The starting design was a 116-residue nanobody directed at a DUF1893 domain-containing protein from Prevotellaceae.

Target sequence: MDKLISMLGHDGCRGVMRSPGGKTIVFRRRGVVDLFDAVTSHPDLTQGASVADKVIGLGAAFLLVKGGVAEVYAEVISQPAVSKLQDAGISLSYGKTVEHIINREGTGICPVEQLTSTAQSADEAWKLIKEFIKRNS

Starting nanobody: EVQLVESGGGQVETGGSLRLSCQASGSTIKINLRAWFRQRPGKEREFVATIFFRAGLTTYGSSVKGRFTISRDNAKSTVYLQMNSLKPEDTAVYYCYAFLPGPESWGQGTQVTVSS

The two are predicted to dock like this:
Amino acid sequence: MDKLISMLGHDGCRGVMRSPGGKTIVFRRRGVVDLFDAVTSHPDLTQGASVADKVIGLGAAFLLVKGGVAEVYAEVISQPAVSKLQDAGISLSYGKTVEHIINREGTGICPVEQLTSTAQSADEAWKLIKEFIKRNS
Amino acid sequence: EVQLVESGGGQVETGGSLRLSCQASGSTIKINLRAWFRQRPGKEREFVATIFFRAGLTTYGSSVKGRFTISRDNAKSTVYLQMNSLKPEDTAVYYCYAFLPGPESWGQGTQVTVSS
């Protein structure tokens, strides 16, 4: 985990995942896009993986649960995300908690945080995020 | 350190069943996740099934969902893979996996061969 945390200091690294086989995938795009792609297209890499990320909200937490991620570090994490990861039994450490993730524009709560707030399962949250990404691409 | 030993592999006919076992020994108290992976001939290692110990959450690869069941016996530090309705495509070396803080642990693998 310490090596993954050190990688968060590198330019363009928003998050990083190390698979059980030792492959490292850097998350560079905003929001949950890279994590969503990993969980959707590469379950062989996400199941049992370790993830370090700068900012984890509830949407990312649902994706980490769906992906079967074993260990997570977040620099900043929302309270709903803490609860979701702990309930799943994922090993969690973090620098700081916040009540909600705020969008970059400062106009309100992150859209994915809002969208997934009512989801009853990781699969439901994944479907909501899939449609969100499709509409905003 | 944790050692993982798989057993229960072998040869079985199409439609048959096998039960794999993976016993953990050593410092097992910190294990929160156990899993099965497999490597089919000429393919990359692929995910089969995962179990989180605290939550009891299980997840399956799409090609085995509904046919395979991961389970545990905490008293024996053992995880099982019940494989039903086996197909020739399930022929592979099956590896058990344990996540640990620090170095991950893998078993040595057990061969499963499904004949037509």

No binding was measured: every structure and effect described here is a computational prediction. Both chains are numbered sequentially, without an antibody numbering scheme.

The nanobody sat mainly on target loops. In CDR1, N32 hydrogen-bonded to the backbone of target A70, and L33 lay against target G48 and A70. In CDR2, T50 hydrogen-bonded to target Q47, while F52 and A55 covered the target's G68 and A88–I90. CDR3 stretched from target P20 to E71, with framework residues F47 and W106 also making contact. Substitutions are all in the nanobody, and each mutant is compared with the parent, the best design up to that point.

## L33N/F52A/Y97E

L33 had touched target G48 and A70, and F52 target G68, G89 and I90. Y97 had rested on target P20 and hydrogen-bonded to the G48 backbone. Predicted affinity fell sharply. No reliable binding mode emerged, perhaps because nonpolar surface was stripped from all three CDRs at once.

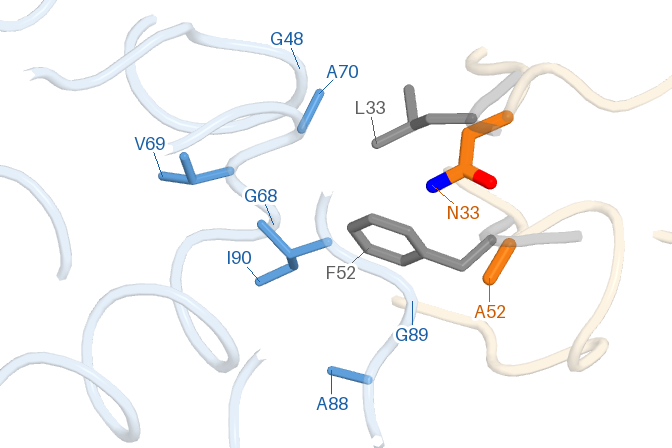
L33N and F52A laid onto the parent's pose near target G48, A70 and I90, with old side chains gray, new ones orange and target residues blue. The close-ups each come from a single predicted structure, whose polar contacts are dashed; the description keeps to bonds found in a majority of the models.

## F99H

F99, in CDR3, had lain against target A70 and E71. Histidine was strongly favored by the calculation, and this mutant became the parent. H99 kept that packing and added a hydrogen bond to E71, while nanobody F37 replaced E104 against target P20. A ring that can donate a hydrogen bond probably suits the neighboring carboxylate better than a nonpolar one.

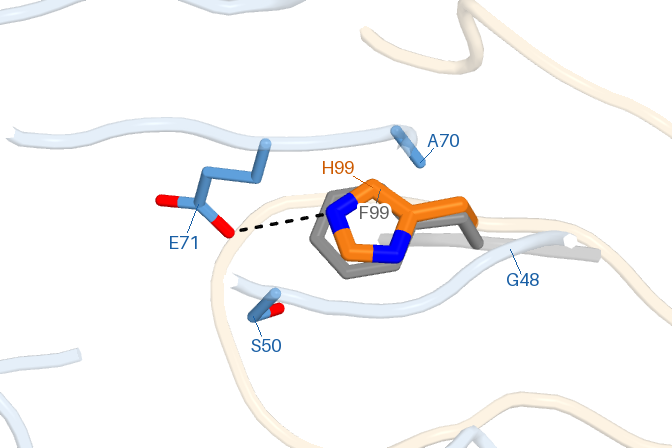
F99H beside target G48, S50, A70 and E71.

## Y97L

The CDR3 tyrosine had both packed against target P20 and bonded to the G48 backbone. Leucine was predicted to weaken binding greatly. It still reached P20, but its side chain cannot hydrogen-bond, and the G48 link disappeared along with the bond from nanobody H99 to target E71. The tyrosine may help hold CDR3 in position.

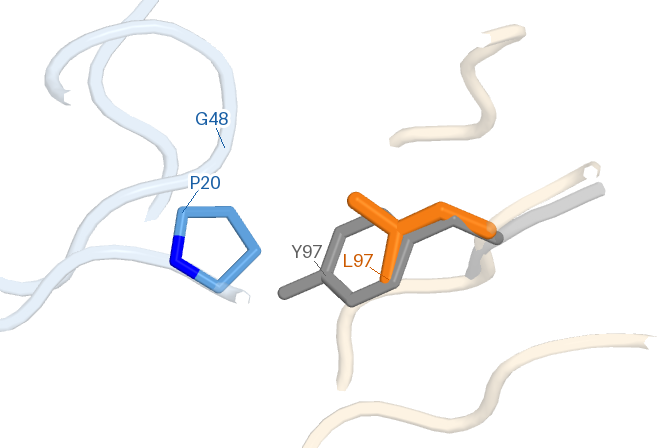
Y97L with target P20 and G48.

## F52H/H99F/P101S

F52 had covered target G68, G89 and I90, H99 had bonded to target E71, and P101 had only grazed E71. The calculation heavily disfavored the mutant. Its placement was uncertain. Reverting position 99 probably contributed, given the earlier F99H result, but the other substitutions could also have mattered.

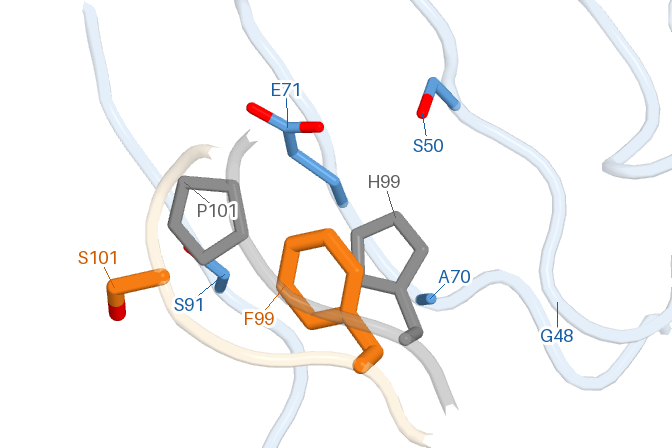
H99F and P101S near target A70, E71 and S91.

## L33F

L33 had sat against target G48 and A70. With phenylalanine, predicted affinity rose, and the substitution was carried forward. F33 kept those contacts and extended to target Q47, while nanobody F47 picked up target P43 and E104 regained P20. Glycine and alanine leave the backbone accessible, and a broad, flat ring probably covers such a surface better than leucine.

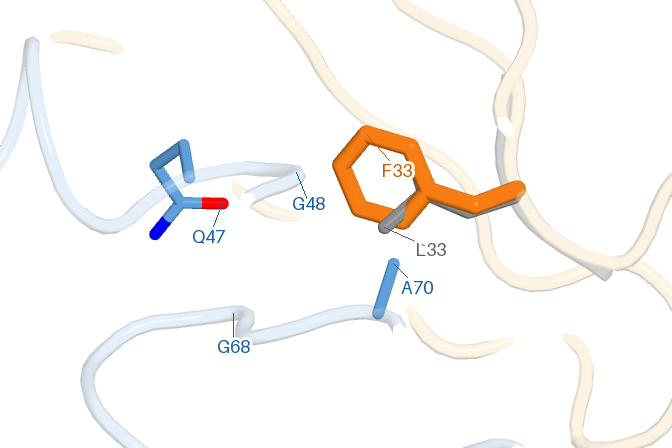
F33 in place of L33, with target Q47, G48, G68 and A70.

## R54K

R54, in CDR2, had made only marginal contact with target G89. Predicted affinity was essentially unchanged, so the parent stayed. Lysine packed against G89 and hydrogen-bonded to the backbone of target Q86. A bond at the edge of an interface competes with water, which may explain why it added so little.

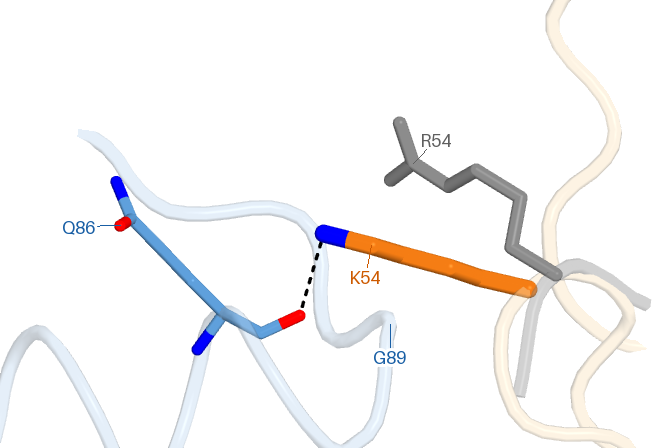
R54K next to target Q86 and G89.

## F53M/R54K/T58I

Neither F53 nor T58 had touched the target consistently, and R54 had just brushed target G89. Together these CDR2 substitutions were predicted to strengthen binding, and all three passed into the new parent.

K54 again bonded to the target Q86 backbone, while M53 and I58 made no lasting contact. Nanobody F33 gained target G68 and T59 gained Q47, whereas F52 drew away from A70 and G89. Since R54K alone had been neutral, one or both of the others may have adjusted the loop, but the contacts do not settle the cause.

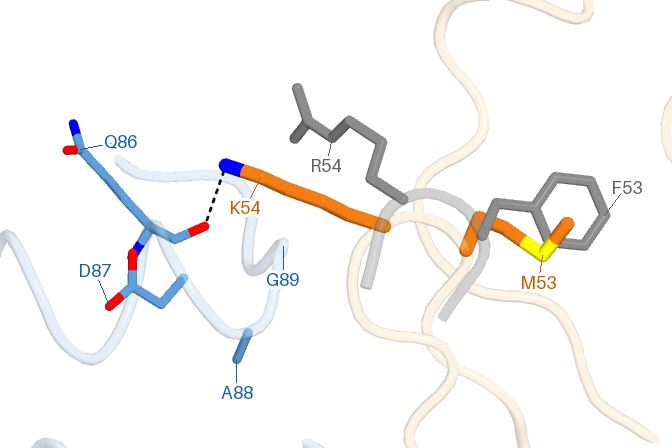
R54K and F53M near target Q86, D87, A88 and G89.

## F52L

In this parent, F52 had rested on target G68, V69 and I90. Predicted affinity fell steeply with leucine. L52 touched target A88 and I90 instead, nanobody N32 lost its bond to the target G89 backbone, and F33 left G68. Hydrophobicity alone seemed insufficient: the ring probably bridges the two target loops and supports neighboring CDR1.

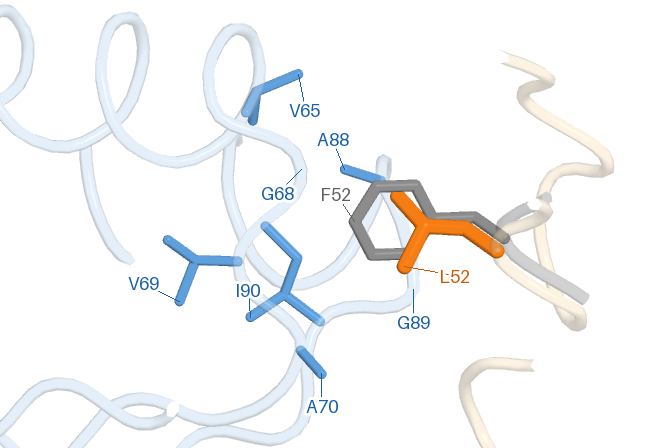
F52L among target G68, V69, A88, G89 and I90.

## Y97Q/H99R/P101I

Y97 had engaged target P20 and the G48 backbone. H99 had packed on target A70 and E71 and by now bonded to both E71 and the G48 backbone, while P101 had skimmed E71 and S91. The combination was strongly disfavored by the calculation. No dependable pose was found. Glutamine and arginine can hydrogen-bond, but these flexible chains may be poor replacements for rings.

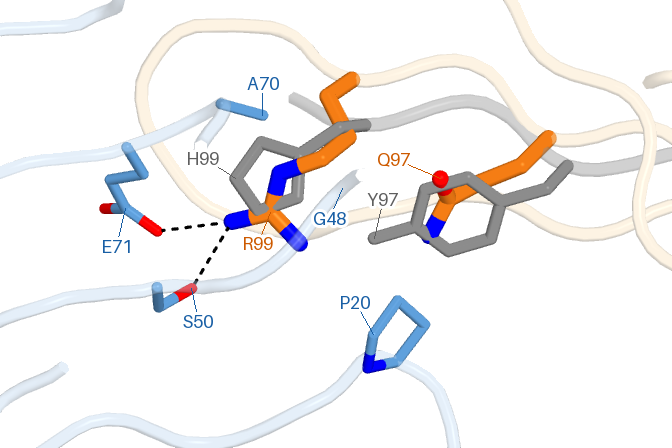
H99R and Y97Q with target P20, G48, A70 and E71.

## K54V

K54 had bonded to the target Q86 backbone and lain against G89. The calculation showed no real preference, and lysine was retained. Valine gave up the bond and scarcely reached G89. Nanobody W106 gained a bond to the target P20 backbone, and F33 lost G68. With arginine, lysine and valine performing alike, position 54 appeared to contribute little.

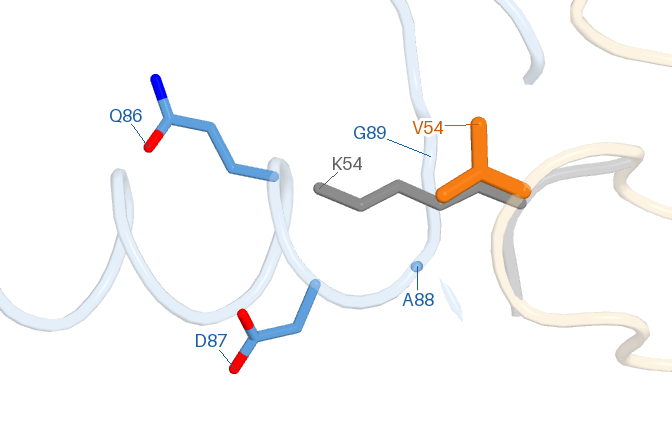
K54V alongside target Q86, A88 and G89.

## Y97L in the current parent

Y97 had kept its packing on target P20 and its bond to the G48 backbone. Leucine was predicted to weaken binding, though less severely than before. Once more the P20 contact survived, while the G48 bond and the link from nanobody H99 to target E71 vanished. The repeat suggested that positions 97 and 99 work together.

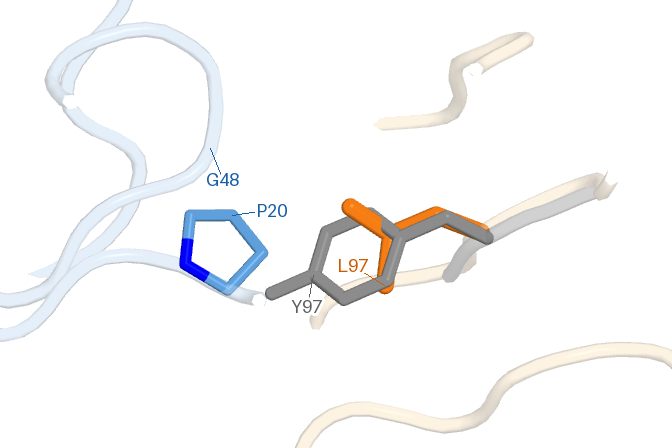
Y97L near target P20 and G48.

## F33G

F33 had spread across target Q47, G48, G68 and A70. A large fall in predicted affinity followed its replacement with glycine. The model could no longer place the nanobody with confidence. Removing the side chain presumably left a central gap and may have loosened CDR1, consistent with phenylalanine having outperformed leucine.

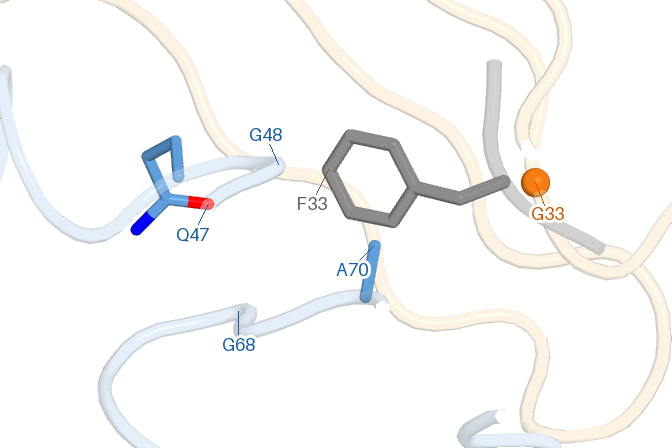
F33G with target Q47, G48, G68 and A70.

## T59H/Y97L/P101Y

T59 had touched target Q47, Y97 had held target P20 and the G48 backbone, and P101 had lightly contacted target E71 and S91. This set was predicted to weaken binding substantially. H59 kept Q47 and bonded to the target K66 backbone, and Y101 packed against S91. However, L97 lacked the G48 bond, H99 lost its E71 bond, and F33 left Q47 and G68. The peripheral gains apparently could not offset these central losses.

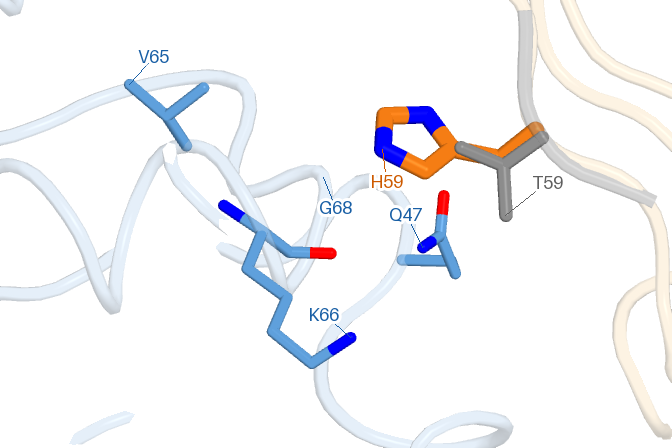
T59H near target Q47, V65, K66 and G68.

## F33H/F52L/H99Y

F33 and F52 had covered the target surface around G48, G68 and I90, and H99 had bonded to target E71 and the G48 backbone. Predicted affinity dropped a long way. The complex had no well-defined arrangement. F52L had been costly alone, so this mutant said little about H33 or Y99.

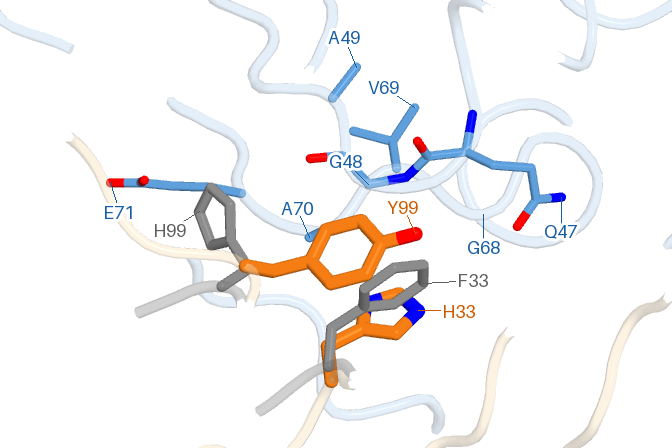
H99Y and F33H laid onto the parent's pose near target Q47, G48, A70 and E71.

## E104I

E104, in CDR3, had been only loosely in touch with target P20. Isoleucine was neither favored nor disfavored by the calculation, and the parent was kept. I104 did pack against P20, but nanobody F37, Y97 and W106 already did so, perhaps leaving little to gain.

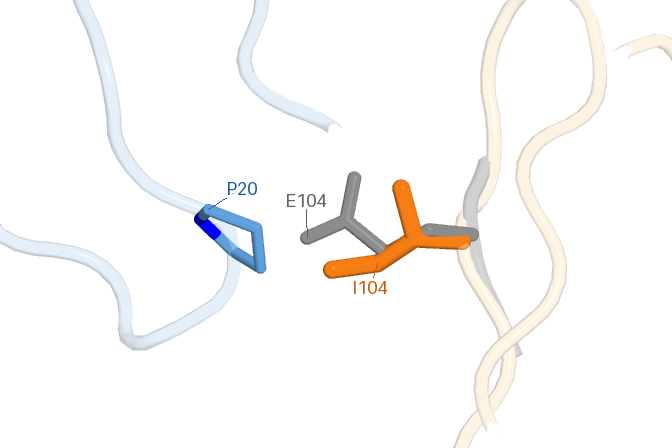
E104I beside target P20.

## F52L/A55F/Y97W

F52 had lain on target G68, V69 and I90, A55 on target A88, and Y97 on target P20 with its bond to the G48 backbone. The mutant was predicted to weaken binding severely. It yielded no trustworthy pose. F52L might account for that by itself, so any crowding from the two larger side chains remained conjecture.

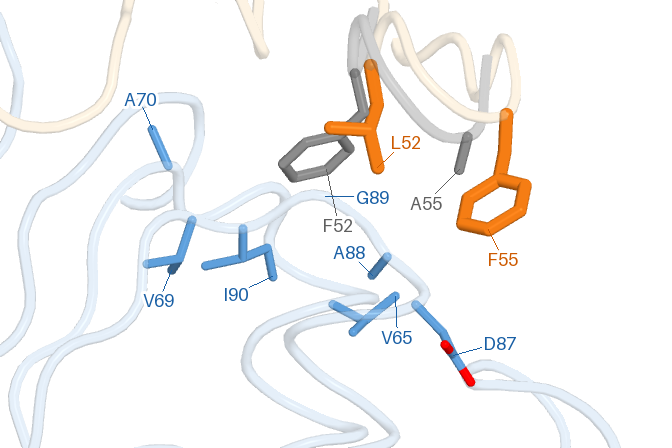
F52L and A55F near target V69, A88, G89 and I90.

## H99I

H99 had combined packing on target A70 and E71 with bonds to E71 and the G48 backbone. Predicted affinity fell with isoleucine. I99 made no hydrogen bonds and only glancing contacts. Nanobody F33 lost target Q47 and G68, and K54 its Q86 bond, although F52 and E104 found additional contacts. As with phenylalanine, a nonpolar side chain seemed a poor match for this polar spot.

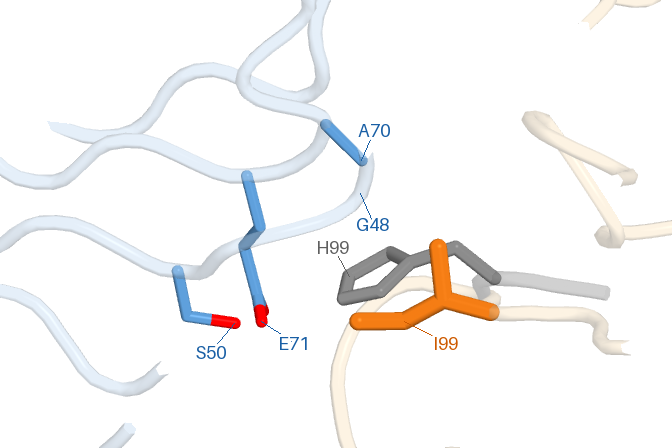
H99I with target G48, S50, A70 and E71.

## N32I/P101R/G102Q

N32 had bonded to the backbone of target A70 and G89, P101 had grazed target E71 and S91, and the G102 backbone had bonded to E71. The calculation disfavored this mutant by a wide margin. The binding mode was unresolved. Isoleucine cannot reproduce asparagine's side-chain bonds, and replacing proline and glycine may reshape CDR3, but the effects could not be separated.

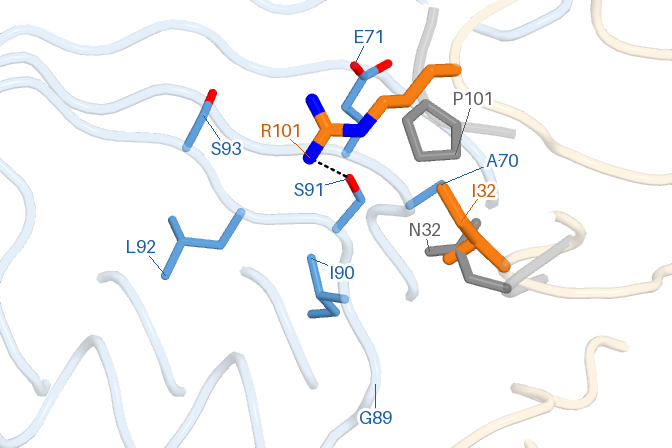
N32I and P101R near target A70, E71, G89 and S91.

## The resulting design

The best design carried L33F/F53M/R54K/T58I/F99H. It had a confidently modelled interface and much higher predicted affinity than the start.

Final nanobody: EVQLVESGGGQVETGGSLRLSCQASGSTIKINFRAWFRQRPGKEREFVATIFMKAGLITYGSSVKGRFTISRDNAKSTVYLQMNSLKPEDTAVYYCYAHLPGPESWGQGTQVTVSS

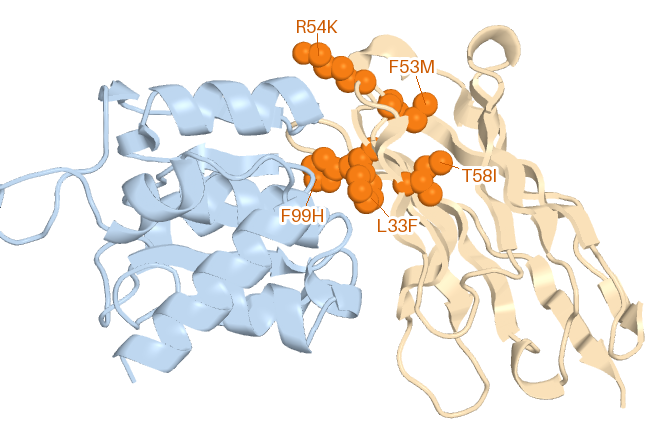
The whole final complex, with the target pale blue, the nanobody pale orange and side chains that differ from the start as orange spheres.

The predictions favored rings laid over the target's small loop residues, anchored by well-placed hydrogen bonds. Four nanobody positions stood out. Phenylalanine was preferred at 33, over target G48 and A70, and at 52, against G68, V69 and I90. Tyrosine at 97 covered target P20 while bonding to the G48 backbone, and histidine at 99 combined packing with bonds to E71 and the same backbone. Nanobody N32, F47, T50 and G102 supplied further hydrogen bonds, though none was tested alone.

The calculation disfavored smaller side chains at 33, leucine at 52 or 97, and the nonpolar residues tried at 99. Positions 54 and 104 tolerated change, but extra contacts there brought no clear predicted benefit. On this target, the predictions favored keeping the central rings and their hydrogen bonds intact over adding contacts at the rim.